Designing a nanobody against a bacterial DUF721 domain-containing protein

Here is the target, a bacterial DUF721 domain-containing protein: MDKNKPKPIGEILNNVLKKVGVYENFKIQSNWEQIVGKEIASVTDPLLIESGTIEIRVKNTIWKRELDSMSDAIIKEINVFLGKKIVNKIVFKIGLRRRRT

And here is the starting nanobody: QVQLVESGGGLVQAEGSLRLSCLVSGDFVFLYPMGWYRQAPGKQREFVARISIGDRTEYADSVRGRFTISKDNSKKTLYLQMGSLQPEDTAVYYCRLESSSGYWGQGTQVTVSS

Computed backbone of the complex, before any changes:
Amino acid sequence: MDKNKPKPIGEILNNVLKKVGVYENFKIQSNWEQIVGKEIASVTDPLLIESGTIEIRVKNTIWKRELDSMSDAIIKEINVFLGKKIVNKIVFKIGLRRRRT
Amino acid sequence: QVQLVESGGGLVQAEGSLRLSCLVSGDFVFLYPMGWYRQAPGKQREFVARISIGDRTEYADSVRGRFTISKDNSKKTLYLQMGSLQPEDTAVYYCRLESSSGYWGQGTQVTVSS
């Protein structure tokens, strides 16, 4: 079997249509403060969108609890920014921010 | 506990201006979207303006261009600047925290005379 066979272009397009691509993840990550505002951005990072779910790193359990109660508002702002309805669920994960103070 | 207290209502002549304030208490309150609603006598309560997370604003068509919603996090106050007021703007104005439970203030009367 030839394992080097290129995939049909229709299969590639279908995979993109089913999942948020690298471009949409990049746009959200690059514009996070604009999307959610300075206070929420200071305690969160968007991680990855896959199959309509966005993972968001959050500073601690206190913030996770508060942001869970705002999930619908956050989802709305993301989709407004993207100009299309891509995200329908958030998963918050607690973690340390390592890139900046 | 969340509390919302409106003020700044009163009697004003047509084409006049008023600024409503909503003093808000409670932890994390200013992270939620907040809005203004109004209820004229004999009518259902209707949306006026909203400020979302990220500070995007929305307005009812009837007030767009005349009213401006804003907030000041340091003063824990939501504002509605109302300009070019008309008799049809006469109503009790309510501030609301747009959480799943939805908290309302007690309202402030705005009366616009011709």

The site is a largely helical surface where the target's hydrophobic Val36, Ile62, Trp63, Met70 and Ala73 lie among charged Glu39, Glu66, Lys76 and Glu77. The nanobody meets it with its CDR1 and CDR2 loops. We number residues sequentially along each chain, without an antibody numbering scheme. Every structure and outcome here is computed, and none is measured at the bench.

Each variant changes the nanobody and is compared with the current lead, initially the starting design.

1. We begin with Leu31Ala in CDR1 and Arg56Met in CDR2, which together are expected to hurt badly. Leu31 rests against the target's Glu39, Trp63 and Met70, while Arg56 forms a salt bridge with target Glu77 and touches Val80. The variant has no reliable docking arrangement. Lost bulk or lost charge could be responsible, and we leave both changes behind.

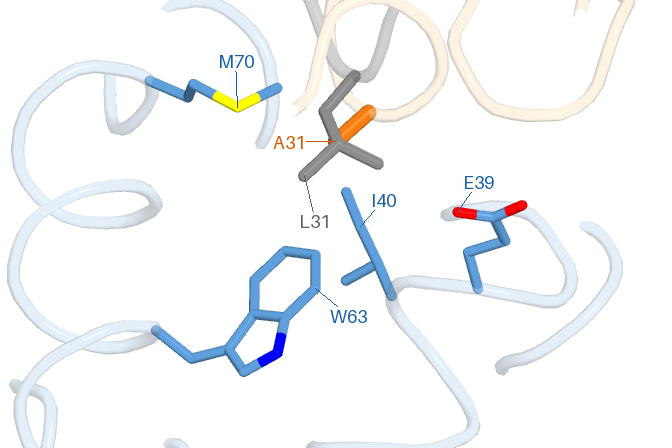
Leu31Ala near target Glu39, Ile40, Trp63 and Met70, with the old side chain gray, the new one orange and target residues blue. Only one of the repeated predictions is pictured each time, with dashes for its possible hydrogen bonds; only those that persist from model to model count as bonds in the text.

2. Ile53Tyr with Arg56Thr, both in CDR2, is expected to give a much weaker binder. Ile53 sits against the target's Val36, Ala73, Ile74 and Glu77. Tyrosine may crowd that patch, and threonine cannot form a salt bridge. With no trustworthy pose, we cannot divide the blame, and the lead stands.

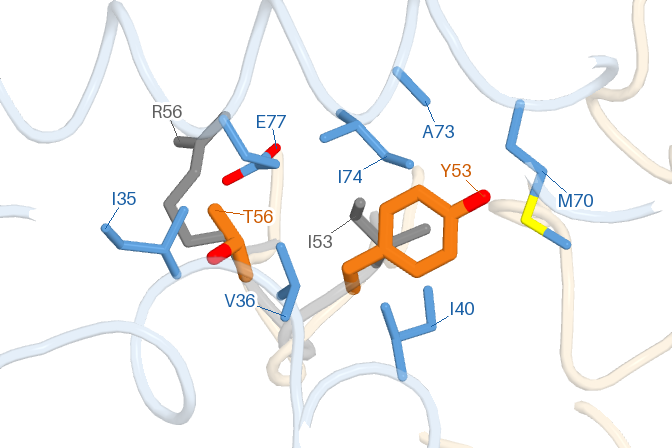
Ile53Tyr and Arg56Thr laid onto the earlier design's pose, near target Val36, Ala73, Ile74 and Glu77.

3. Next come Phe28Trp and Tyr32Arg in CDR1, and they are expected to make little difference. Tryptophan covers the target's Ile62, Trp63 and Glu66 as phenylalanine does. Arginine preserves tyrosine's hydrogen bond to target Ser69 and its contact with Met70. Nanobody Asn73 newly touches target Glu39, but neither change is kept.

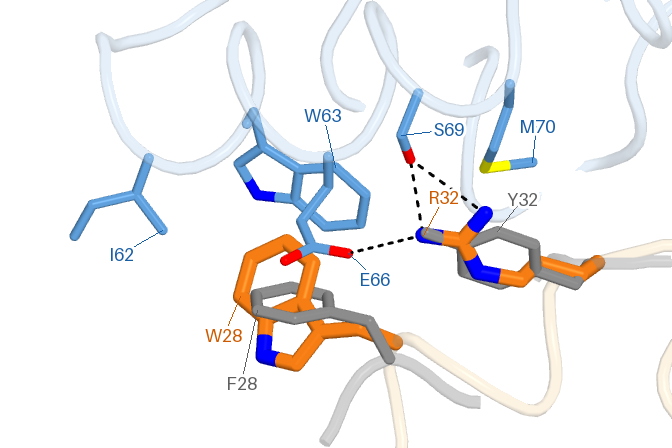
Phe28Trp and Tyr32Arg beside target Ile62, Trp63, Glu66, Ser69 and Met70.

4. At the same positions, Phe28Ile and Tyr32Phe are expected to hurt. One removes the ring lying against target Trp63, and the other removes the hydroxyl available to bond with target Ser69. Either loss might explain why the placement becomes uncertain. We drop the pair.

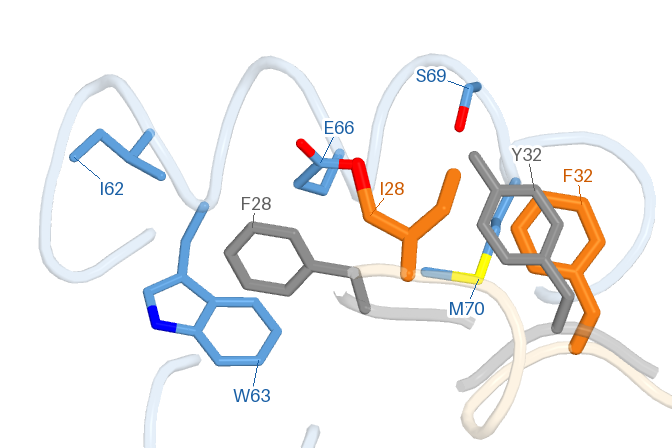
Phe28Ile and Tyr32Phe beside target Ile62, Trp63, Glu66, Ser69 and Met70.

5. Met34Leu, in CDR1, is expected to help. Neither residue touches the target consistently, so contacts offer no explanation. This position usually points into a nanobody's core, where leucine might support the loop better. The variant becomes the current lead.

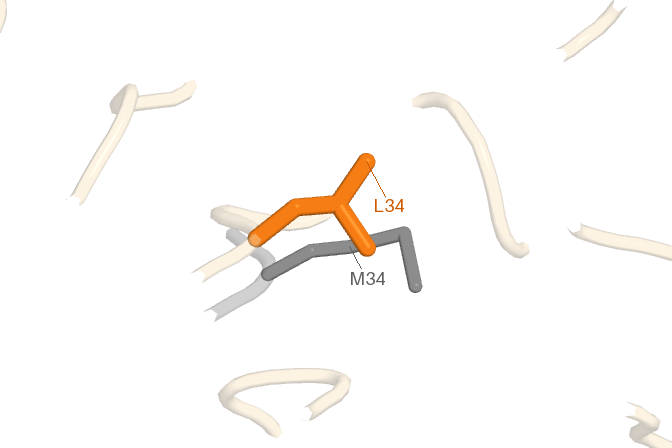
Met34Leu, with no target residue close enough to draw.

6. Turning to CDR3, Ser101Arg is expected to leave binding about the same. Serine has no lasting partner on the target, and the longer, charged arginine finds none either. Ser101 stays.

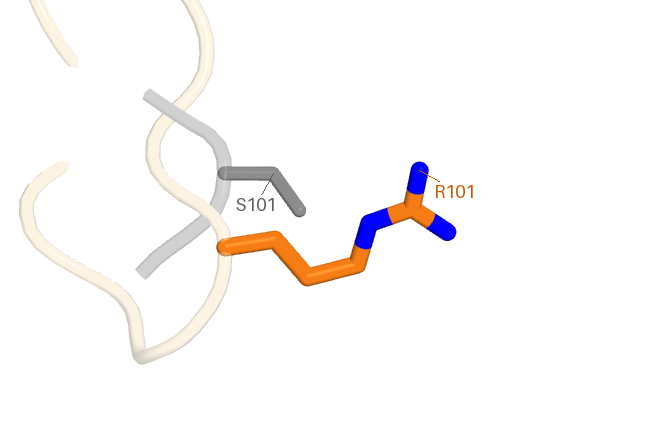
Ser101Arg, with no target residue in range.

7. Combine Leu31Phe in CDR1 with Gly54Gln in CDR2, and we expect a far weaker binder. In the current lead, Leu31 lies against target Glu39 and Trp63, while Gly54 grazes the target from Gln34 to Gly37. Both replacements add bulk, and the variant cannot be placed with confidence. We discard it.

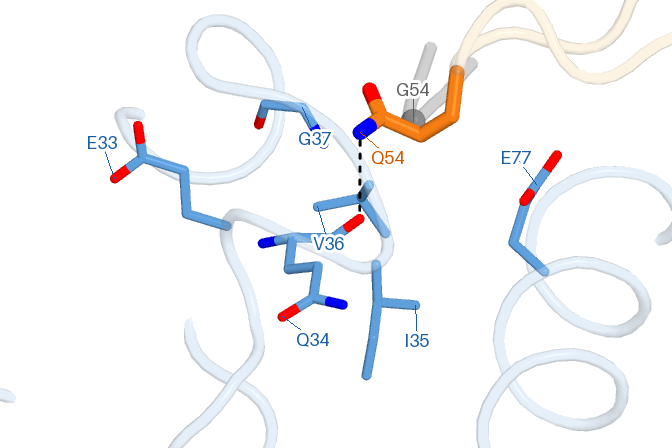
Gly54Gln beside target residues Glu33 through Gly37 and Glu77.

8. Arg56Ala on its own is expected to hurt severely. Arginine pairs with target Glu77 and reaches Val80, while alanine leaves no dependable pose. Those contacts seem to outweigh any repulsion from nearby target Lys76, so Arg56 stays. Losing it could also account for the first two variants, which leaves Leu31Ala and Ile53Tyr unjudged.

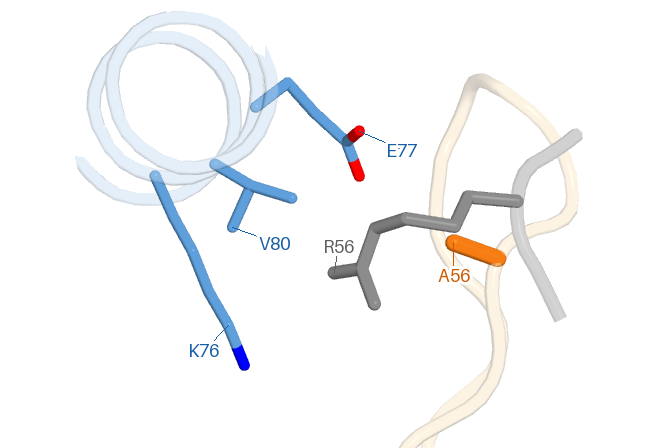
Arg56Ala near target Lys76, Glu77 and Val80.

9. With Val29Ser in CDR1, the design is expected to be a stronger binder. Position 29 makes no sustained target contact before or after. A small polar residue may suit the loop's shape or exposure, though that is a guess. We carry Ser29 into the new lead.

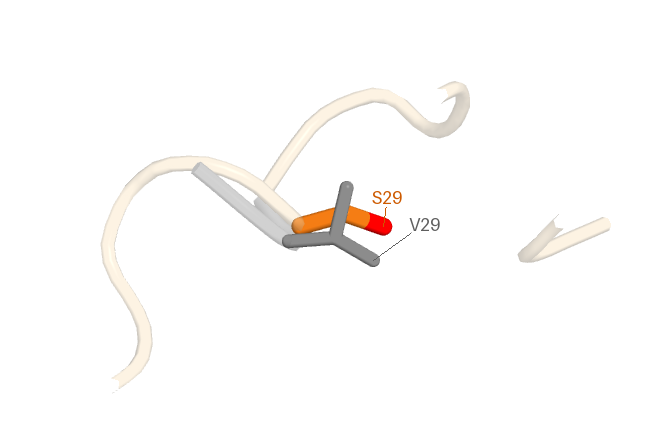
Val29Ser, with no target residue near enough to show.

10. One residue along, Phe30Pro is expected to hurt. Neither side chain holds onto the target, yet nanobody Phe28 loses its contacts with target Ile62, Trp63 and Glu66. Proline restricts the backbone and may bend the loop enough to pull Phe28 away. We retain Phe30.

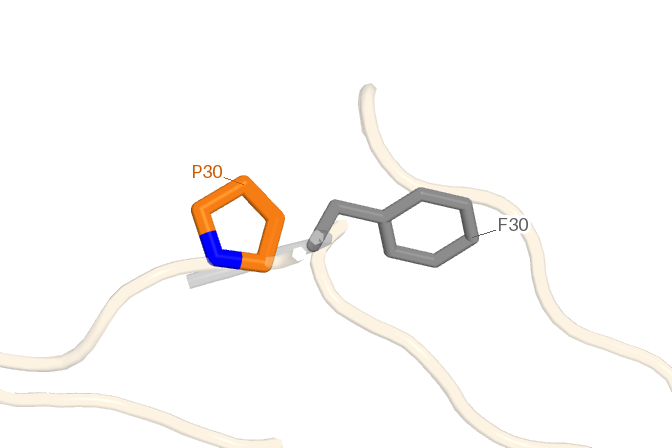
Phe30Pro, with no target residue within drawing distance.

11. Ser100Thr, in CDR3, is expected to be roughly neutral. Serine only brushes target Ser69, whereas threonine forms hydrogen bonds with its backbone, including one from its own backbone. New bonds need not pay off, perhaps because they replace bonds to water. The lead is unchanged.

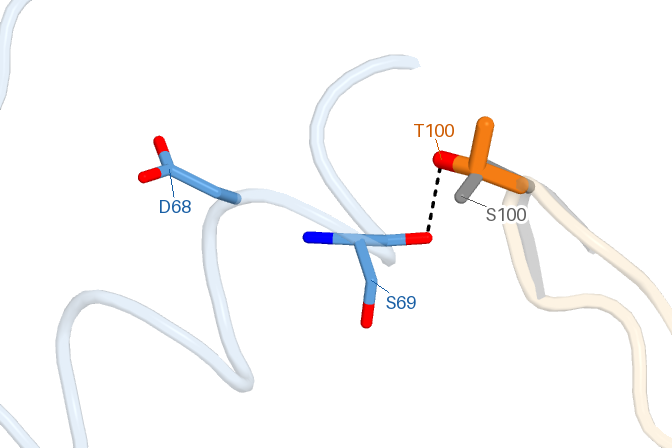
Ser100Thr beside target Asp68 and Ser69.

12. Now Gly54Gln appears alone, and it is expected to have little effect. Where glycine hardly touches, glutamine bonds to the backbone of target Gln34 and contacts Ile35 and Glu77. Nanobody Ser100 also settles against target Ser69, but nanobody Ile53 loses target Val36 and Ile74, so the effects may cancel. We keep glycine. Although the lead has since gained Ser29, this points to Leu31Phe as the likelier problem in variant 7.

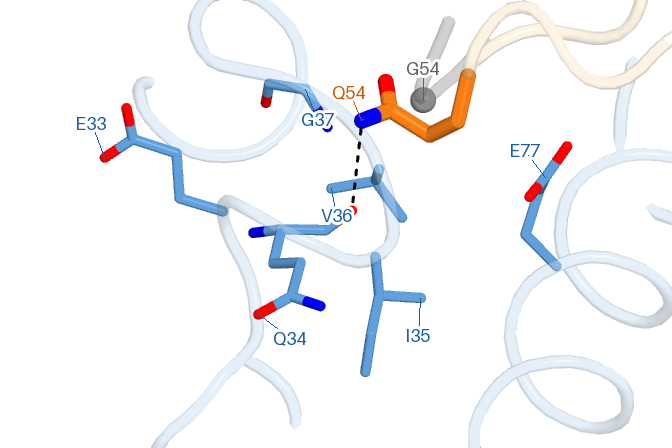
Gly54Gln near target Glu33, Gln34, Ile35, Val36, Gly37 and Glu77.

13. Tyr32Arg in CDR1, now paired with Asp55Gly in CDR2, is expected to help. In the current lead, tyrosine hydrogen-bonds to target Glu66 and Ser69 and leans on Met70. Arginine still bonds to Ser69 and touches Met70, and it forms a salt bridge with Glu66 that is absent in variant 3. Position 55 has no regular target contact either way. The bridge is a plausible cause, but this pair cannot isolate it. Both changes go forward.

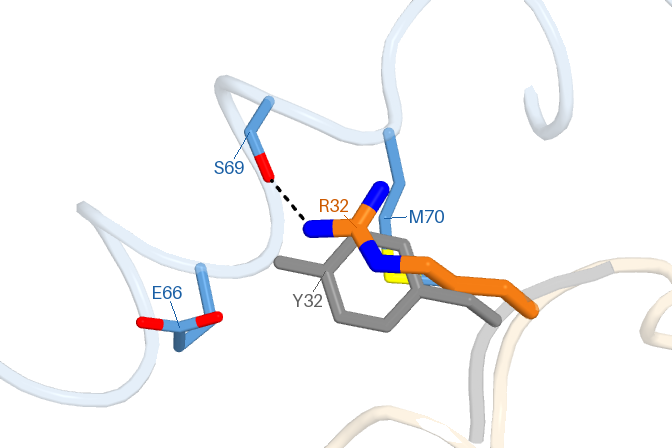
Tyr32Arg beside target Glu66, Ser69 and Met70.

14. Leu31Arg, in CDR1, is expected to produce a much weaker binder. Arginine keeps leucine's contacts with target Glu39 and Trp63 and even adds a salt bridge to Glu39, so the contacts don't explain the loss. Perhaps the space suits a compact hydrophobic residue, which would also fit the alanine and phenylalanine variants. Leu31 remains.

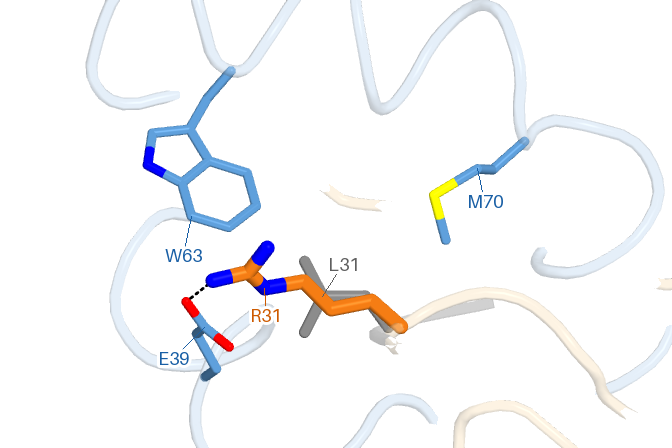
Leu31Arg near target Glu39, Trp63 and Met70.

15. Pro33Val in CDR1 and Ser52Asn in CDR2 are expected to make a stronger binder. Valine only skims target Ala73, where proline packs, and asparagine rests on target Glu77 without serine's hydrogen bond. Meanwhile, nanobody Ile53 trades target Glu77 for Met70, and nanobody Glu58 regains a salt bridge to target Lys76 that the starting design also makes. The benefit may come from this reseating, though we cannot credit either change alone. This is our new lead.

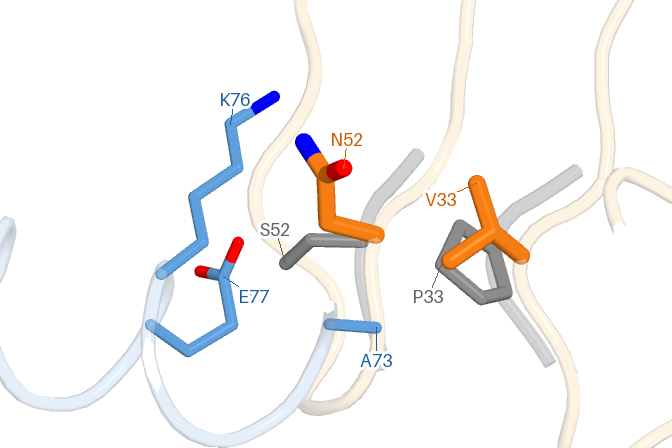
Pro33Val and Ser52Asn beside target Ala73, Lys76 and Glu77.

16. Arg32Tyr, which restores the original CDR1 residue, is expected to hurt. Tyrosine keeps the contact with target Met70 but loses the Glu66 salt bridge and the Ser69 hydrogen bond. Nanobody Phe28 also leaves its patch, while nanobody Asn52 gains a hydrogen bond to target Lys76. In this setting arginine appears to help seat CDR1, and we keep it.

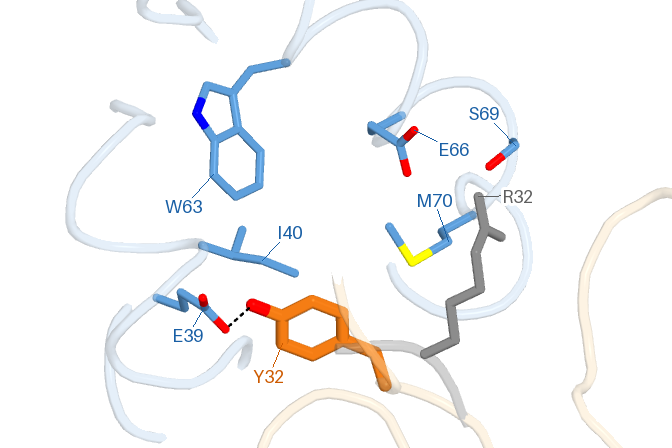
Arg32Tyr near target Glu39, Trp63, Glu66, Ser69 and Met70.

The best design overall is variant 15, carrying Val29Ser, Tyr32Arg, Pro33Val, Met34Leu, Ser52Asn and Asp55Gly. Its interface is modelled confidently, and it is expected to be a far stronger binder than the start.

Here is its sequence: QVQLVESGGGLVQAEGSLRLSCLVSGDFSFLRVLGWYRQAPGKQREFVARINIGGRTEYADSVRGRFTISKDNSKKTLYLQMGSLQPEDTAVYYCRLESSSGYWGQGTQVTVSS

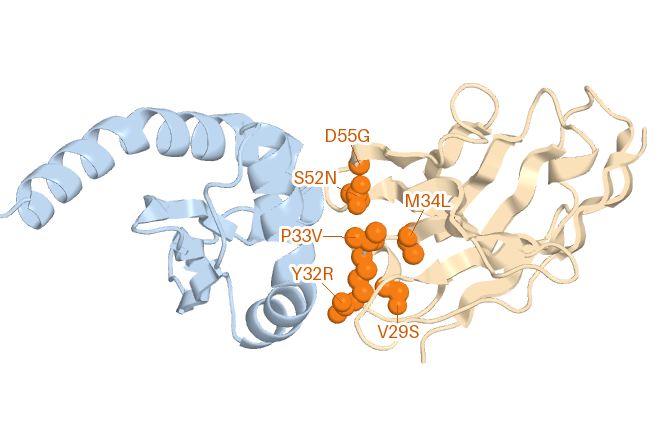
The final complex, with the target pale blue, the nanobody pale orange and side chains that differ from the start as orange spheres.

So what does this target want? The predictions favor hydrophobic packing backed by complementary charges. In CDR1, that means an aromatic residue at 28 over the target's Ile62, Trp63 and Glu66, and leucine at 31 against its Glu39 and Trp63. Arginine at 32 offers charge to target Glu66, a hydrogen bond to Ser69 and packing to Met70.

In CDR2, the favored design sets hydrophobic Ile53 against the target's Val36, Met70 and Ala73, with Asn52 beside target Glu77. It pairs the long, positive Arg56 with target Glu77 and the negative Glu58 with target Lys76. Away from the contacts, the predictions also favor Ser29 and Leu34.

They argue against removing Arg56, placing proline at 30, and putting arginine or, less certainly, phenylalanine at 31. Extra hydrogen bonds at 54 or 100 bring no predicted gain, so judge each new contact by what happens to the whole interface.